User: My target is a flavin-nucleotide-binding protein from Lactobacillaceae: MRRTEREVTESVTLQQIVQDGRTLNLAINDTPAPYVVPVNYGYEYDADYKLHLYIHGAPAGKKRDLIAANPNVSFSIVANAKLFVPEDPQQLSHFSTLYQSVLGTGTATLVDDLKEKEHALRLLLKHETGEDLPGEIKQHDLEYVGVIRVDVEQLTGKQHRE
My starting design is an 83-residue minibinder: DEEFKGATQEQLLRILPIFKEKMEEYAKENGGEHYQSFSLIYSLIYDNADKEKYIPLYLKVLQKTFKRYFGYSDEEFLALVFQ

The predicted pose of the binder on its target:
């Protein structure tokens, strides 16, 4: 029997999935059910190869309030998803979804320091565009953005490829 | 990279209102999680006093964004710039 979903543990492949992802699903503790929200993100790996995620959004709101109450979060990133269409499209049971994903846990910090906010926005733009964009991010813009850092503690991956 | 060699500041500035329209359309159709990054890209380009030094870079970034998020082929984006 051919297995199509595989655990990913290789650092290079995990990094490629984080790079290729466009949206991160952030799960934050709440009652009666967790609060789950899709967010844009930037990222970097530190000198010890630990992953740090930066999320931007409004300077106030529900996700910031919940993180202030409990900073432990989890997240998922899905990358390179597409529908697998069988050679015979009448074989409905052979349709599947090809994808890569990471699942992680970490500690979220509400970032107040303007230099760290600028760093976060530069990482987010690098992720979005693939480029280091020139130009000044104005202090007013830094003051109005809400930045959340997630220091990742556990990271695992899976992929379903044919 | 030569594909935007000779592009002008006026051509770049003509793309920015289109980018603003497309980012708003994208947010309505797909949710707003990328809207702030798109707005920041817009502001970094528009507000840079030295933008004429970076025209090919800015158009390359916009081309990638239009292709990745707005469904443009590279050829469609080039036509938009040079029409």
């Amino acid at each position: 029997m051919r297995r199509t979903e595989r655990e990913v543990t290789e650092s290079v492949t995990l990094q490629q999935i984080v790079q290729d992802g466009r949206t991160l699903n952030l799960a934050i503790n709440d009652t009666p059910a967790p609060y789950v929200v899709p967010v844009n993100y930037g990222y970097e790996y530190d000198a010890d190869y630990k992953l740090h995620l930066y999320i931007h959004g409004a300077p106030a709101g529900k996700k910031r309030d919940l993180i202030a109450a409990n900073p432990n979060v989890s997240f998922s990133i899905v990358a390179n998803a597409k529908l697998f269409v069988p050679e015979d499209p009448q074989q409905l049971s052979h349709f599947s979804t090809l994808y890569q994903s990471v699942l992680g846990t970490g500690t979220a910090t509400l970032v107040d320091d303007l230099k760290e906010k600028e760093h976060a926005l530069r990482l987010l733009l690098k992720h979005e565009t693939g480029e280091d964009l020139p130009g000044e991010i104005k202090q007013h813009d830094l003051e109005y953005v809400g930045v959340i850092r997630v220091d990742v503690e556990q990271l695992t991956g899976k992929q379903h490829r044919e | 990279d030569e594909e935007f060699k000779g592009a002008t500041q006026e051509q770049l500035l003509r793309i920015l209102p289109i980018f603003k329209e497309k980012m708003e359309e994208y947010a309505k159709e797909n949710g707003g999680e990328h809207y702030q990054s798109f707005s920041l890209i817009y502001s970094l380009i528009y507000d840079n006093a030295d933008k004429e030094k970076y025209i090919p870079l800015y158009l390359k970034v916009l081309q990638k964004t239009f292709k990745r998020y707005f469904g443009y082929s590279d050829e469609e984006f080039l036509a938009l710039v040079f029409q």
What does the site look like?

Expert: The target offers a hydrophobic patch around L121, L124, L125 and L133, bordered by acidic E128 and E131 and by strands carrying P38 and H56. The binder covers it mainly with helices 2 and 3. Every structure and outcome here is computed, with nothing measured experimentally.

User: How does a binder variant with L40I and Y69L compare with the start?

Expert: It is predicted to bind about as well, so the start remains the current lead. In helix 2, I40 keeps target L121 and I137 but trades L125 for D141. In helix 3, L69 loses the tyrosine's contacts with target R22 and E128. The contacts do not explain why those losses are tolerated.

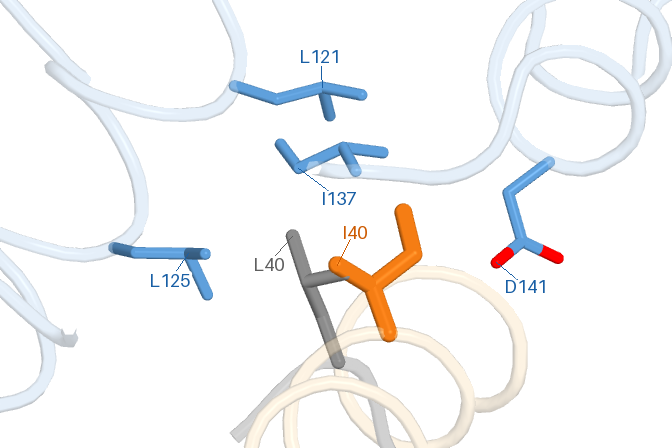
L40I beside target L121, L125, I137 and D141, with the old side chain gray, the new one orange and target residues blue. Throughout, dashed lines are the polar contacts of just the one model drawn; the text follows the consensus of the predictions, so the two can differ.

User: After E33I and T65Q together, does binding go down?

Expert: No, predicted binding goes up, and this variant becomes the current lead. Loop residue I33 lies against target T23, P38 and V39, as glutamate does, and adds a backbone hydrogen bond to N40. Q65 grazes target E128 and T129, whereas threonine makes no lasting contact. Binder R68 also gains a salt bridge to target E128. Either replacement could be responsible.

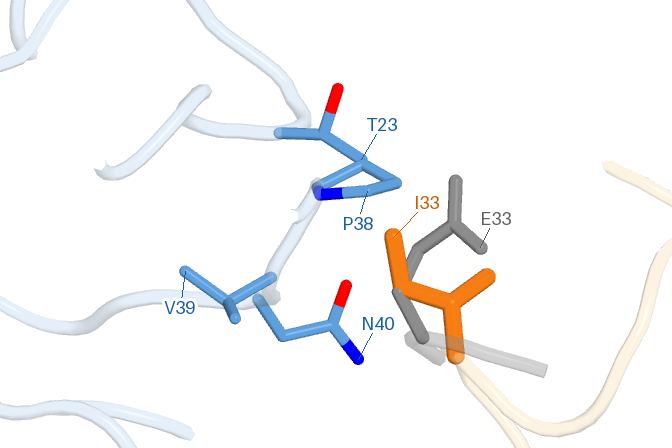
E33I with target T23, P38, V39 and N40.

User: What would you anticipate from L44Q?

Expert: Essentially no change in predicted binding. On helix 2, leucine rests against target L133, G135 and I137. Glutamine touches L125 and L133 and hydrogen-bonds to the backbone of P134 and G135, which may compensate for its weaker hydrophobic character.

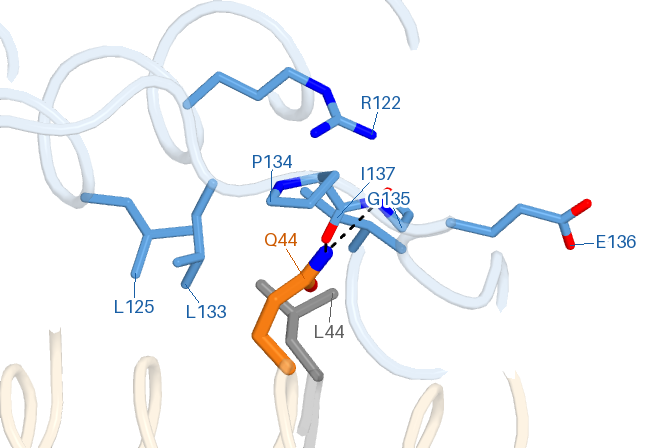
L44Q with target L125 and the loop from L133 to I137.

User: How does L40I alone compare with the current lead?

Expert: Its modelled binding is about the same. The branched isoleucine keeps target L121 and L125 while losing I137, suggesting that this last contact is dispensable. L40 stays.

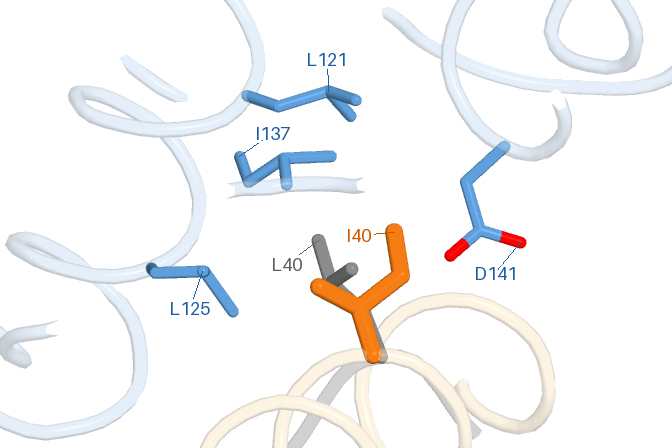
L40I with target L121, L125, I137 and D141.

User: Does I33V reduce binding?

Expert: No, it is predicted to stay level. The shorter valine loses target P38 but keeps T23, V39 and the backbone hydrogen bond to N40, so the extra carbon seems to matter little.

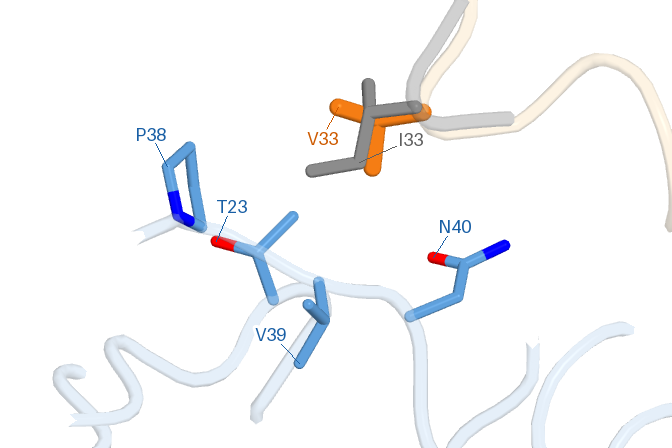
I33V beside target T23, P38, V39 and N40.

User: What should I expect from Y69Q?

Expert: A decline in predicted binding, so Y69 stays. Tyrosine both presses against target E128 and hydrogen-bonds to it. Glutamine hydrogen-bonds to target R22 and E128, but the packing disappears, as does binder R68's salt bridge to E128. Since the earlier variant containing Y69L holds level, the ring may matter chiefly in this lead, where that bridge is present.

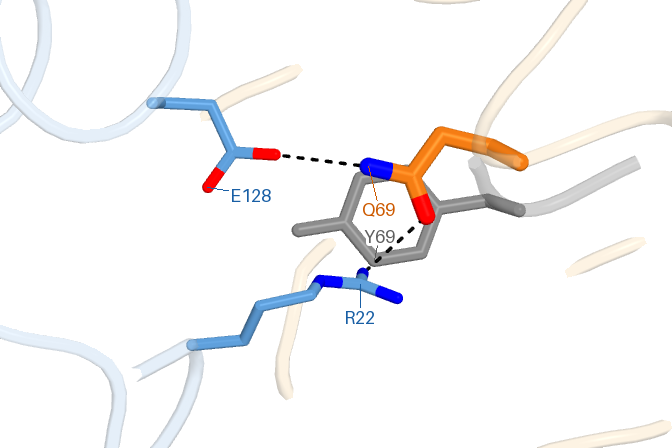
Y69Q with target R22 and E128.

User: Describe how S37M binds relative to the current lead.

Expert: It is predicted to bind more tightly and is carried forward. Serine, on helix 2, hydrogen-bonds to target N40 and H56. Methionine instead nestles against both and reaches L124 and E128. Its long, flexible, nonpolar side chain probably fills space that serine leaves empty, outweighing the lost hydrogen bonds.

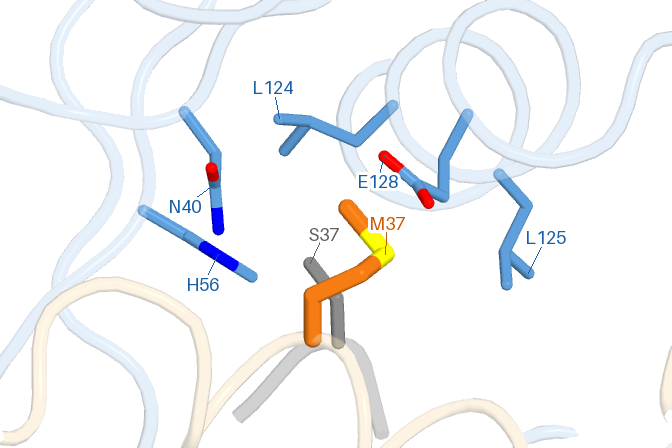
S37M among target N40, H56, L124, L125 and E128.

User: Does binding fall with Q36L and N48T?

Expert: No, computed binding holds steady, and neither helix 2 replacement is kept. L36 still touches target G57 but loses H56 and the hydrogen bond to the G57 backbone. T48 only brushes target G135, where asparagine sits snugly. Binder M37 gains contact with target L125, possibly offsetting these losses.

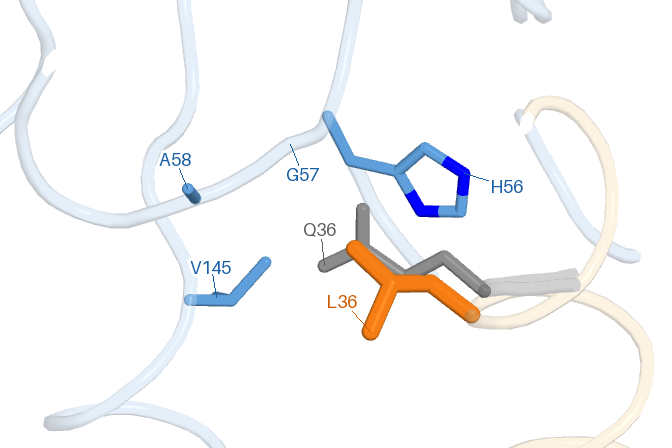
Q36L with target H56, G57, A58 and V145.

User: What would I33V do now that M37 is present?

Expert: Essentially nothing to predicted binding. Valine retains target P38 while giving up T23 and the backbone hydrogen bond to N40. This binder loop position again looks tolerant.

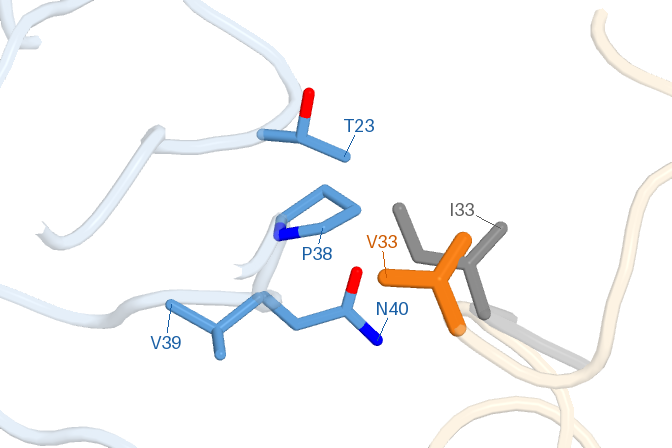
I33V near target T23, P38, V39 and N40.

User: How does the M23S variant compare?

Expert: It is expected to bind much as the current lead does. Binder position 23 lies in helix 1, and neither methionine nor serine there makes sustained contact with the target.

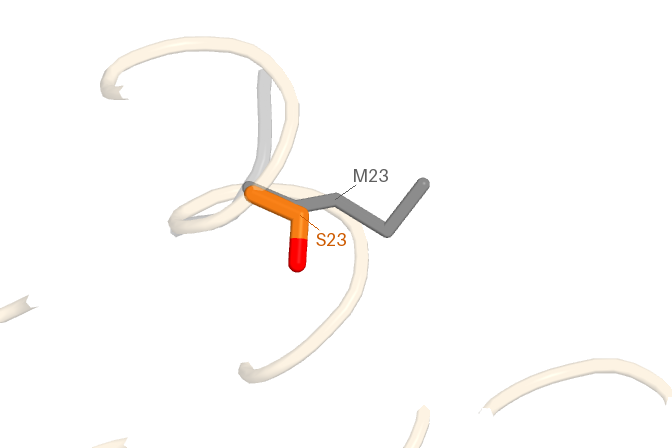
M23S, with no target residue close enough to be drawn.

User: Is binding lower after N48Q?

Expert: No, the prediction stays level. Asparagine sits against target G135, while the longer glutamine only skims P134 and G135. Other contacts are both gained and lost, and lengthening the amide side chain brings no apparent advantage.

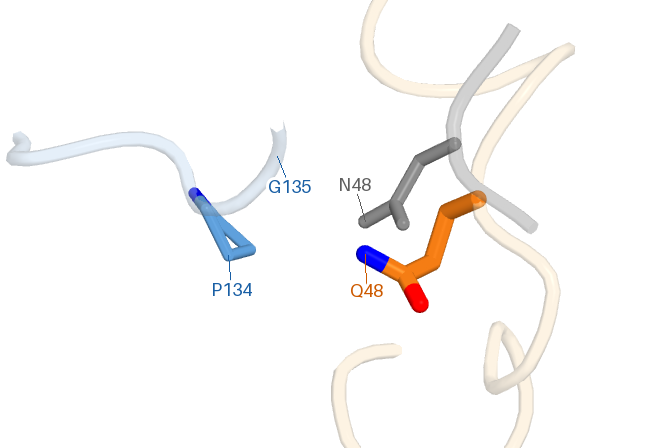
N48Q beside target P134 and G135.

User: What outcome would you anticipate for Y58L with V61S?

Expert: A large decline in predicted binding, so both helix 3 replacements are dropped. Y58 covers target L133 and P134 and hydrogen-bonds to the P134 backbone, whereas leucine keeps only the P134 packing. V61 touches target T129, E131 and L133, whereas serine reaches only T129. Removing nonpolar cover from L133 is a plausible cause, though the two effects cannot be separated.

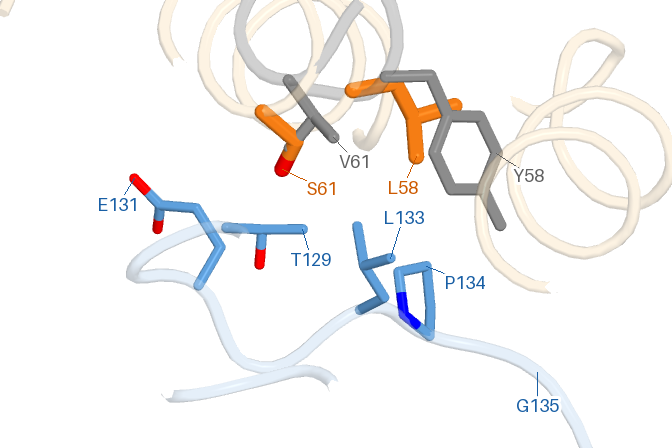
Y58L and V61S with target T129, E131, L133, P134 and G135.

User: How does Q36E fare against the current lead?

Expert: Its predicted binding is about equal. Glutamate still meets target G57 but loses H56 and, lacking glutamine's amide donor, the hydrogen bond to the G57 backbone. As with leucine here, that bond appears expendable.

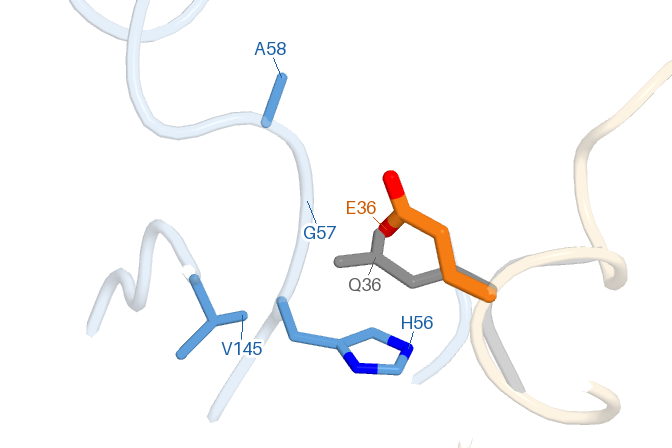
Q36E with target H56, G57, A58 and V145.

User: Does I33E weaken binding?

Expert: No, modelled binding stays level. The restored glutamate makes only glancing contact with target P38 and N40, in place of isoleucine's packing and backbone hydrogen bond. This hints that T65Q matters more in the earlier pair, although M37 has since changed the surroundings.

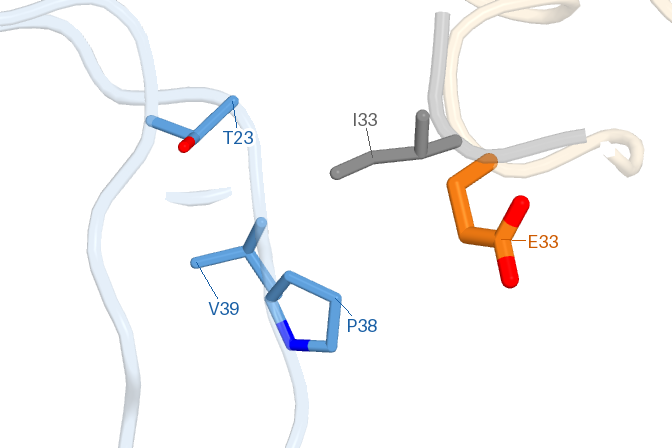
I33E beside target T23, P38 and V39.

User: And what would you expect from I33E combined with D47E?

Expert: Essentially no predicted change, so I33 and D47 remain. E33 again just grazes target P38 and N40. On helix 2, E47 loses aspartate's contact with target K138 and still places a negative charge near target D141, so any repulsion probably persists.

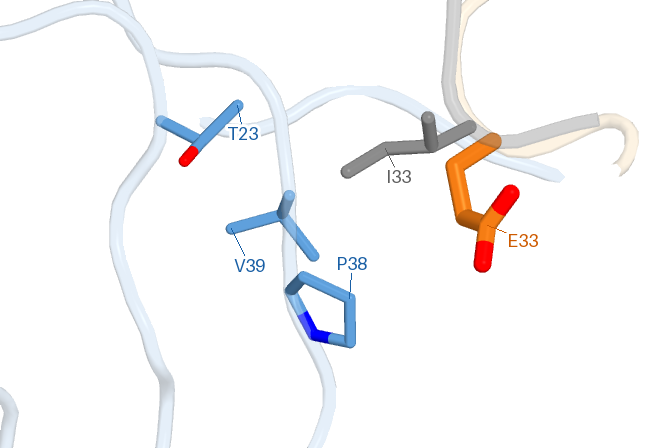
I33E with target T23, P38 and V39.

User: Describe how I45F binds compared with the current lead.

Expert: It is predicted to bind more tightly and becomes the current lead. Isoleucine at this helix 2 position has no stable target contact, but phenylalanine reaches target L133. Binder L57 also meets L133, and binder N48 gains a hydrogen bond to the target's E136 backbone. The larger ring plausibly completes the hydrophobic cover over this loop.

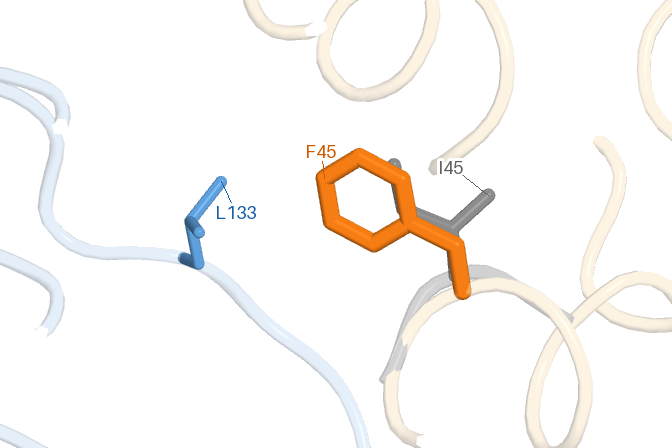
I45F with target L133.

User: Which design is best overall?

Expert: The one carrying E33I, S37M, I45F and T65Q, which is predicted to bind far better than the start: DEEFKGATQEQLLRILPIFKEKMEEYAKENGGIHYQMFSLIYSLFYDNADKEKYIPLYLKVLQKQFKRYFGYSDEEFLALVFQ

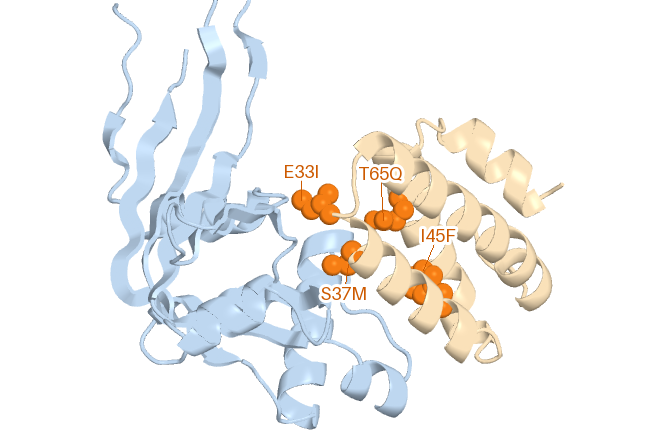
The whole final complex, with the target pale blue, the binder pale orange and side chains that differ from the start as orange spheres.

User: What does this target want from a binder?

Expert: The predictions favor nonpolar side chains long enough to reach its hydrophobic patch. In the confidently modelled final interface, binder M37 meets target L124, binder L40 meets L121 and L125, and binder L44, F45, L57 and Y58 surround L133. Polar partners line the acidic edge: binder K60 and K64 pair with target E131, while binder Q65, R68 and Y69 engage target E128.

Binder positions 23, 33, 36, 47 and 48 tolerate the replacements tried, as do 40 with isoleucine and 44 with glutamine. The predictions favor methionine over serine at 37 and phenylalanine over isoleucine at 45. They argue against glutamine at 69 and, most strongly, against shrinking Y58 and V61 together.